# Mutating a helical minibinder against a CZB domain

The surface this binder covered was a long stretch of helices on a CZB domain-containing protein from Nautiliaceae, where exposed leucines and isoleucines lay among charged side chains. The 73-residue minibinder met it with two helices joined by a loop.

Target sequence: MAIESKDDVDEVSAMIEGFRDKSLENKKYVDLASLRLLMDLAKLSHLIYKLNTHDSIIEEKEIPLTKDNECEFGRWLLMQDTVNKIGCYPEYKQIKDTLHKKIHALTNRALECIPEHSCINQKDKIIEIFKEIEHVSESLEKTMDILFEKYSEKPCNT

Starting binder: MDFEKELKKLSAKLFKLMLLEINLKWPDKDPDMSEEERQRKLKKATKKFNKDYKEVEELLKSLRKEYDRVKNN

In silico complex, binder last:
């Protein structure tokens, strides 16, 4: 079902505020709510990144290529607090070393048509790359969900 | 409402719109359609697509602003 406009945005905002208020009253809920929120917002950051990539290709306008460790999500993965919280799970390594790097590599490969002004000639290739980005993105999101479930049951170093 | 669920809905809609925009910008040939009819249909479809795309793009930006607000307190 498509997003139902402004009412859906308002509901999301209210939900986030509700989680914040409960988290401040309960340190246990603060820890879980903060990680869930960060993971959900990381998914949003990747969506915006894919949108910007698409816009660059459609307009054939060059944008800076972004390494996986230079985007907001990549920097978050490398923070010591993050490593302490979730670094013990094999899913953290899958996310950091495989899935996230692959999304950046695929995105950079799709952008290669821009300097050559050849995006129309590579239309089918670009479509297949975007389909692969979606598959990897789905795997990344599933892996993040599994990681969150493991963290909820047994945090690292406990 | 579940933020993760809304993000999945938005992501799926954006993916479909992105693929459609590629095909609108670089359409495949239809040998049975006159050039004038093709251009008229393309112009109309492009206008509607751009309106739908801008609405979704603004929703994404609104969700990102909420993220920045929550992250910074």

All structures and mutation effects were inferred from computed predictions of the interface, not measured. Each round mutated the binder, beginning from the best design so far.

## Round 1: K25->V/E66->Y

Binder K25, ending helix 1, lay against target I58 and hydrogen-bonded to its backbone; E66, in helix 2, had no steady partner. The modelled interaction became much stronger, and both mutations were carried forward.

In a shifted pose, V25 still touched I58, without the hydrogen bond, and Y66 reached target L37. Covering that leucine with a ring plausibly helped, although neither mutation was tested alone.

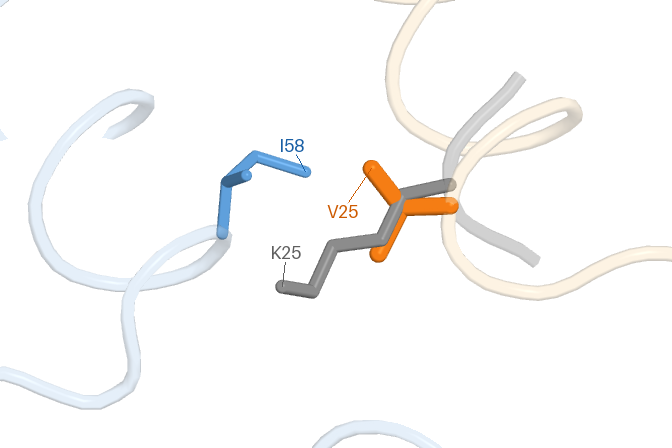
K25->V beside target I58, with the old side chain gray, the new one orange and target residues blue. Each close-up shows one of several predicted models, with close polar atoms joined by dashes; the text goes by what most predictions agree on, which may be fewer bonds.

## Round 2: D28->Q/V70->A/K71->R

Loop residue D28 formed a salt bridge with target K123, V70 covered target A33 and L37, and K71 grazed target S34. The modelled interface deteriorated sharply, leaving no reliable pose. Losing both a charge pair and nonpolar bulk may explain it.

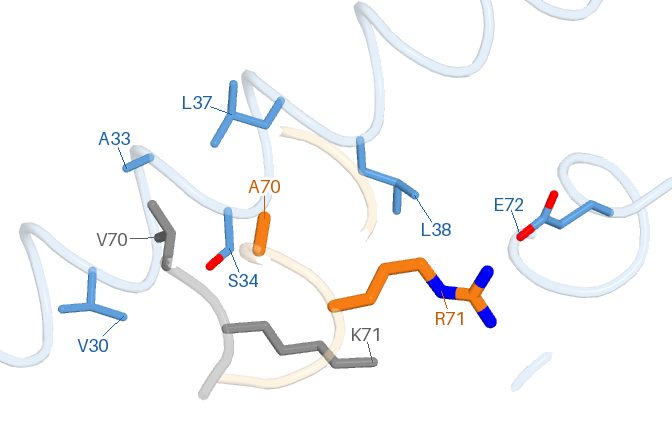
V70->A/K71->R overlaid on the earlier pose, near target A33, S34 and L37.

## Round 3: F15->Y/I22->L/Y67->Q

F15 rested on target F130, K131 and E134; I22 nestled among target H54, I58, K123, I127 and F130; Y67 covered target S34, L37, L38 and L41. The modelled interaction weakened greatly, and placement became uncertain. Leucine may have fitted the pocket poorly, or glutamine been too polar for the target's leucines.

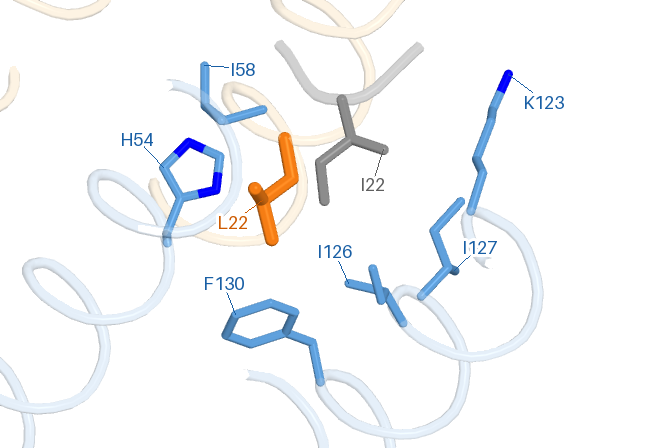
I22->L overlaid on the earlier pose, among target H54, I127 and F130.

## Round 4: M18->E/R64->K/Y67->I

M18 touched target L51, H54 and F130, R64 paired with target E72, and Y67 lay over the leucines around target L38. This combination made the modelled interface far worse. No dependable pose emerged, possibly because glutamate brought charge into a largely nonpolar site.

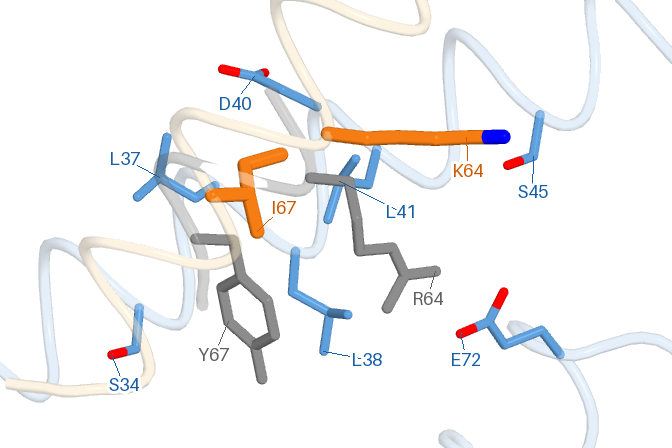
R64->K/Y67->I overlaid on the earlier pose, near target L38, L41 and E72.

## Round 5: F15->E/E21->S/Y66->L

F15 sat beside target F130 and E134, E21 hydrogen-bonded to target H54, and Y66 covered target L37. A much weaker modelled interaction followed, with no trustworthy pose. Repulsion between the new glutamate and target E134 was plausible, and serine was probably too short to reach the histidine.

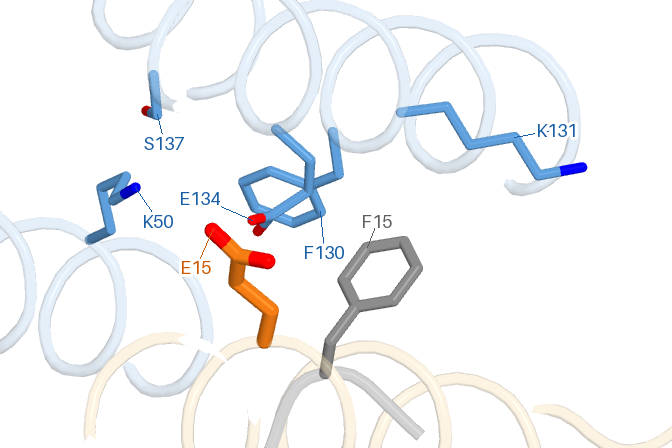
F15->E near target F130, K131 and E134.

## Round 6: L14->V/L59->I/K71->Y

L14 contacted target L51, L59 contacted target L44, and K71 brushed target S34. The modelled interface deteriorated substantially.

The binder moved: V14 touched target L47 and L51, I59 had no steady partner, and Y71 reached target F19 and K22. Binder F49 left target L51 and H54, suggesting that the new contacts came at the expense of central packing.

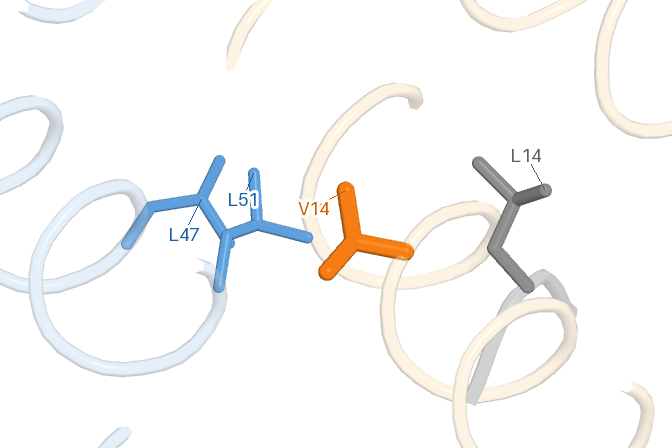
L14->V beside target L47 and L51, with the old binder superposed on the new pose.

## Round 7: I22->Q/D28->F

I22 filled the pocket between target H54 and I127, while D28 paired with target K123. The modelled interaction became far weaker and the pose uncertain. A polar amide probably suited the pocket poorly, and phenylalanine could not form a salt bridge.

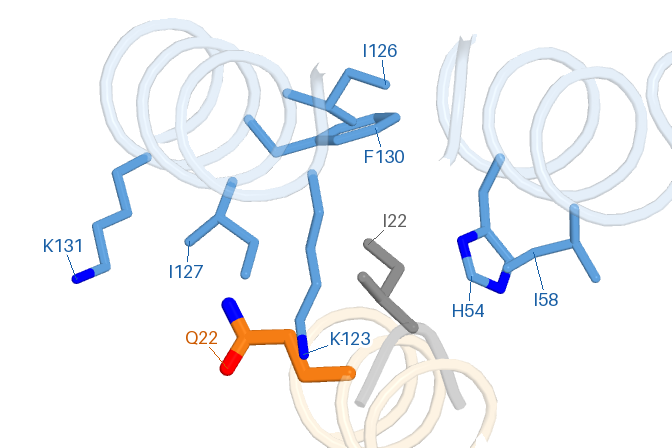
I22->Q overlaid on the earlier pose, among target H54, I58 and I127.

## Round 8: M18->H/L63->F/R64->Y

M18 lay against target L51, H54 and F130, L63 against target L37, D40, L41 and L44, and R64 against target L41 and E72. The modelled interface worsened greatly, with no convincing placement. Adjacent new rings may have crowded helix 2 against the target.

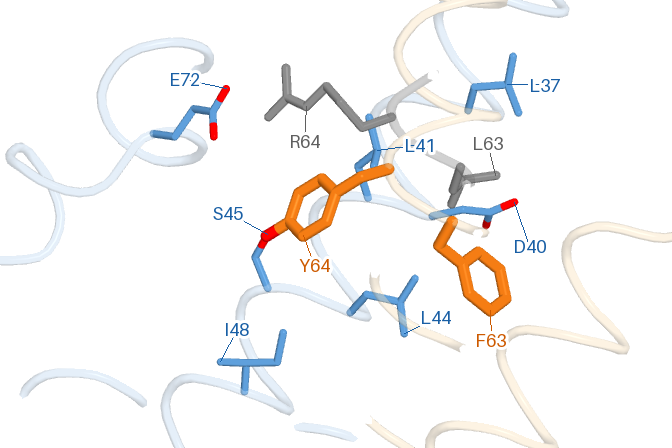
L63->F/R64->Y overlaid on the earlier pose, near target L41, L44 and E72.

## Round 9: F3->L/W26->V

F3 touched target D40 and L44, while loop residue W26 spread across target I57, I58, C119, I120 and K123. With these smaller side chains, the modelled interaction was much weaker. The pose was unresolved, but valine seemed unlikely to cover what the broad indole had.

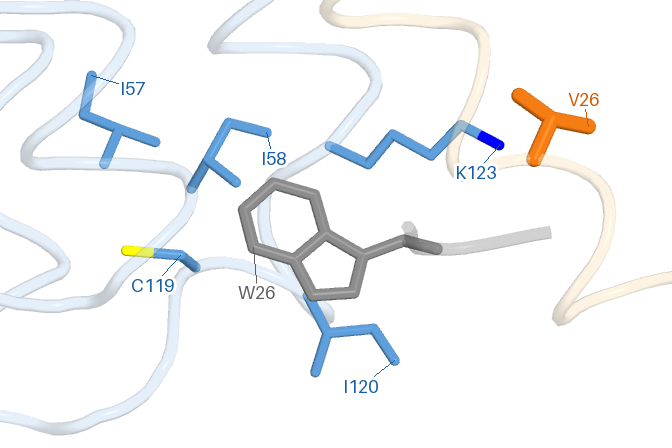
W26->V overlaid on the earlier pose, near target I57, C119 and I120.

## Round 10: F3->Y/F49->Y/E57->L

F3 met target D40 and L44, F49 met target L51 and H54, and binder E57 had no regular partner. The modelled interface deteriorated markedly.

The pose shifted, Y3 kept only D40, and neither Y49 nor L57 made steady contact. Burying a hydroxyl at position 49 may have been unfavorable.

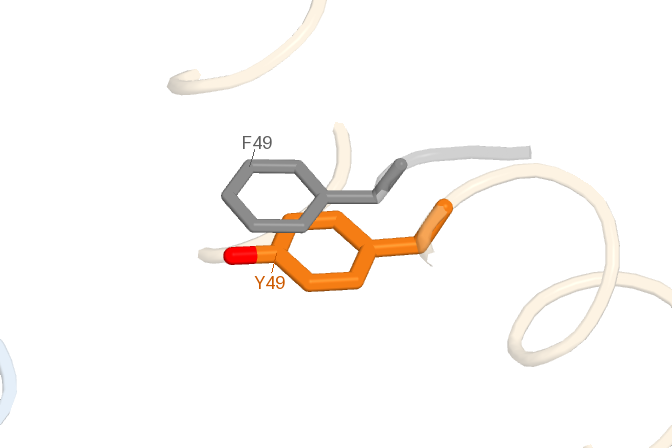
F49->Y, with the old binder superposed on the new pose and no target residue close enough to draw.

## Round 11: N23->D/V25->I

N23 hydrogen-bonded to target K123, and V25 touched target I58. The modelled interaction weakened sharply, leaving no credible pose. The contacts did not explain this, since aspartate could in principle pair with lysine and isoleucine remained nonpolar.

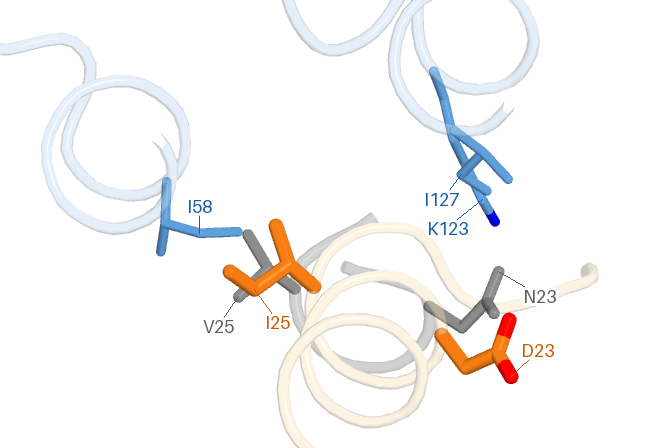
N23->D/V25->I overlaid on the earlier pose, near target I58 and K123.

## Round 12: F3->R/L19->F

F3 lay on target D40 and L44, and binder L19 on target I127. The modelled interface became far poorer, and the binder could not be placed reliably. Arginine may have sacrificed nonpolar packing, or phenylalanine crowded I127.

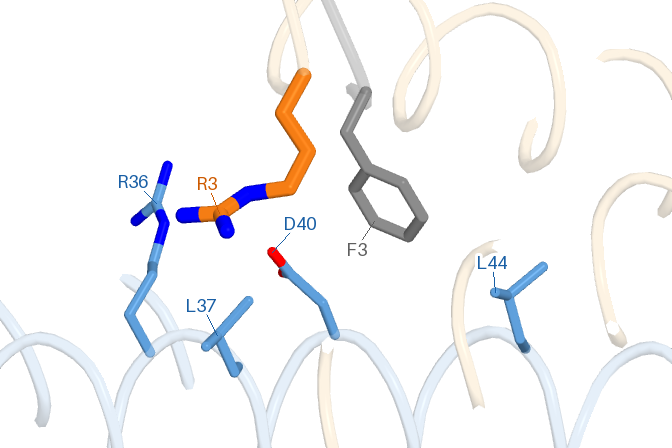
F3->R overlaid on the earlier pose, near target R36, D40 and L44.

## Round 13: E21->D/W26->H/P27->I

E21 hydrogen-bonded to target H54, W26 covered the patch around target I120, and P27 skimmed target K123. The result was a much weaker modelled interaction of uncertain geometry. Shorter side chains may have fallen short of their partners, and removing proline may have loosened the loop.

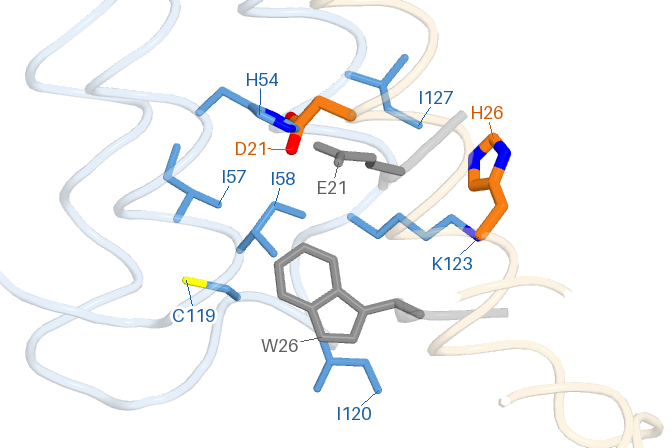
E21->D/W26->H overlaid on the earlier pose, near target H54, I120 and K123.

## Round 14: N23->Y/L59->F

N23 formed a hydrogen bond with target K123, and L59 leaned on target L44. The modelled interface deteriorated severely, with no settled pose. Either ring could have been too bulky for its site.

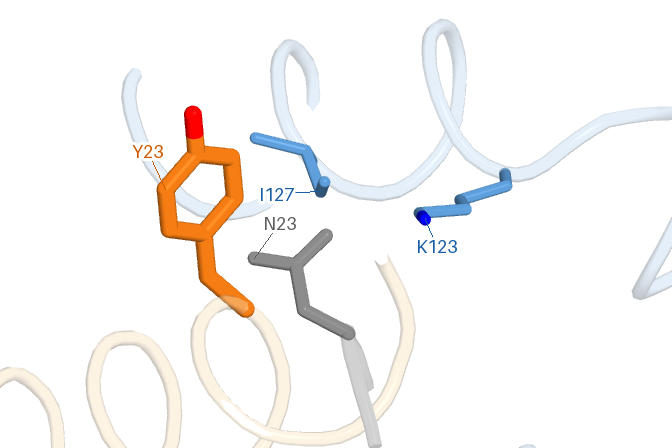
N23->Y overlaid on the earlier pose, near target K123 and I127.

## Round 15: F3->S/V25->M/F49->Y

F3 contacted target D40 and L44, V25 target I58, and F49 target L51 and H54. The modelled interaction came out far weaker.

In the shifted pose, M25 retained I58, but S3 only grazed D40. Y49 again lacked a steady partner, adding to the suspicion that its hydroxyl was unwelcome.

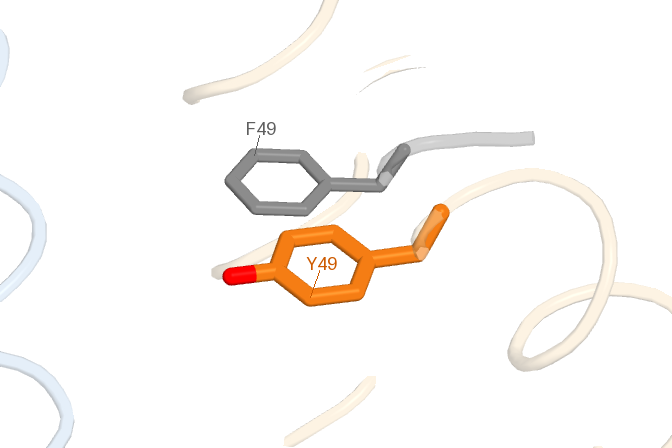
F49->Y, with the old binder superposed on the new pose and no target residue within drawing range.

## Round 16: E4->S/F15->Q

E4 formed a salt bridge with target R36 while sitting near the like-charged target D145; F15 covered target F130, K131 and E134. The modelled interface worsened greatly.

S4 hydrogen-bonded to target K43, Q15 kept only E134, and binder L19 left target I127. The new hydrogen bond apparently could not offset the lost ring packing and charge pair.

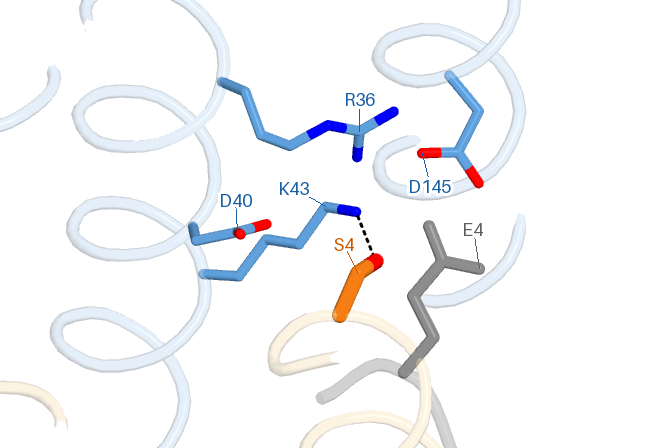
E4->S among target R36, D40, K43 and D145.

## Round 17: F3->W/L19->I/R64->L

F3 touched target D40 and L44, L19 touched target I127, and R64 lay on target L41 while pairing with target E72. The modelled interaction grew much weaker.

The binder shifted: I19 retained I127, W3 had no steady contact, and L64 merely brushed target D8. The lost salt bridge may have helped position helix 2.

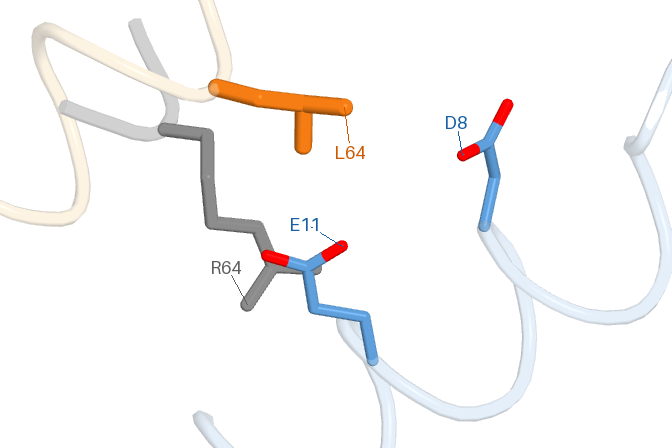
R64->L near target D8 and E11, with the old binder superposed on the new pose.

## Round 18: V56->P/V70->I

Within helix 2, V56 sat on target L47 and I48, and V70 on target A33 and L37. A large deterioration of the modelled interface followed.

P56 made no steady contact, and I70 met target L41 instead. Proline, lacking a backbone amide hydrogen, probably disturbed the helix.

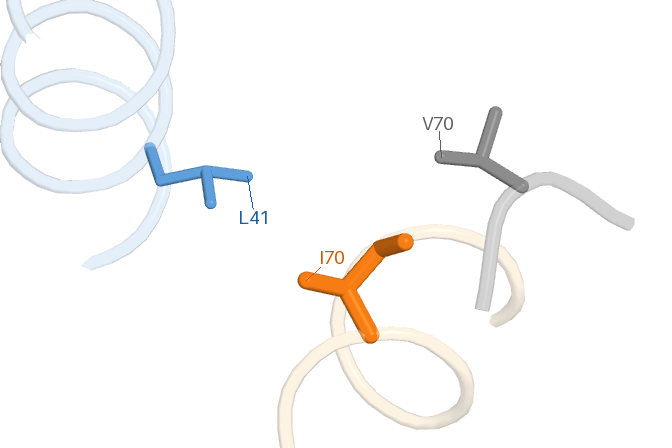
V70->I beside target L41, with the old binder superposed on the new pose.

## Round 19: F15->Y/V25->K/L63->A

F15 covered target F130, K131 and E134, V25 touched target I58, and L63 lay among target L37, D40, L41 and L44. The modelled interface improved, and these mutations were kept.

Y15 retained F130 and E134, the restored K25 regained its hydrogen bond to the I58 backbone, and A63 only grazed L41 and L44. That bond or reduced crowding may have helped, though the contributions were not separated. Tyrosine's acceptance here suggested that round 3 had suffered from its other mutations.

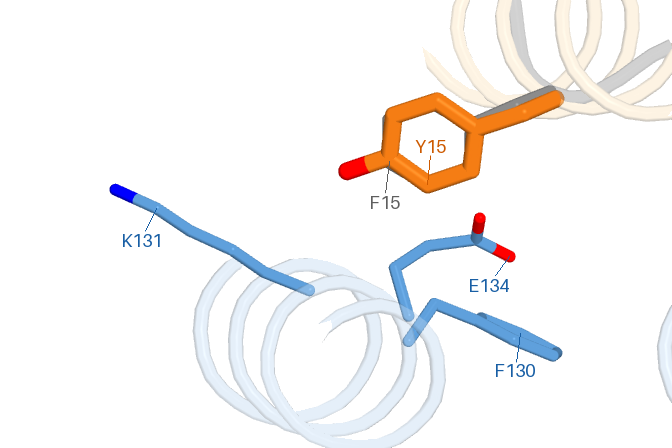
F15->Y beside target F130, K131 and E134.

## What the target wants from a binder

The best design overall came from round 19. It differed from the start by F15->Y/L63->A/E66->Y and had a much stronger modelled interaction, with a confidently predicted interface.

Final binder: MDFEKELKKLSAKLYKLMLLEINLKWPDKDPDMSEEERQRKLKKATKKFNKDYKEVEELLKSARKYYDRVKNN

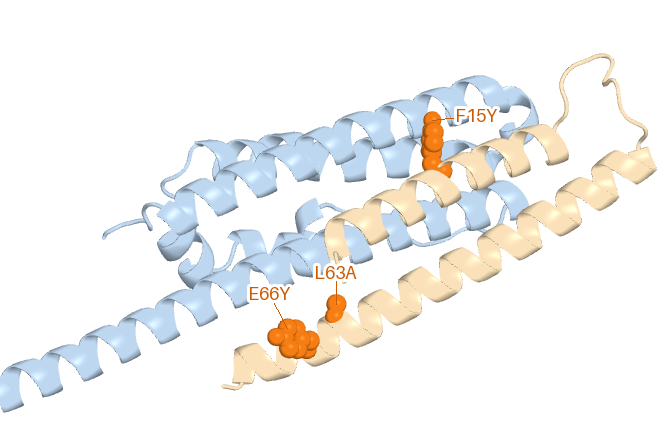
The final complex, target pale blue and binder pale orange, with side chains differing from the start as orange spheres.

Because mutations always came in groups, individual preferences remained inferences. Along helix 1 and the loop, the predictions favored F3 against target L44, an aromatic residue at 15 with M18 and I22 around target F130, and W26 over target I57 and I120. Polar links accompanied this packing: E21 to target H54, K25 to the target I58 backbone, and N23 and D28 to target K123.

On helix 2, they favored F49 against target L51 and H54, aliphatic V56, L59 and L60 along target L44 to I48, tyrosines at 66 and 67 over target L37, and R64 paired with target E72. Position 63 could be small. They disfavored designs that put charged or small polar side chains at the nonpolar anchors, shrank W26, added a hydroxyl at 49, introduced rings at 59 or 63, or placed proline within helix 2.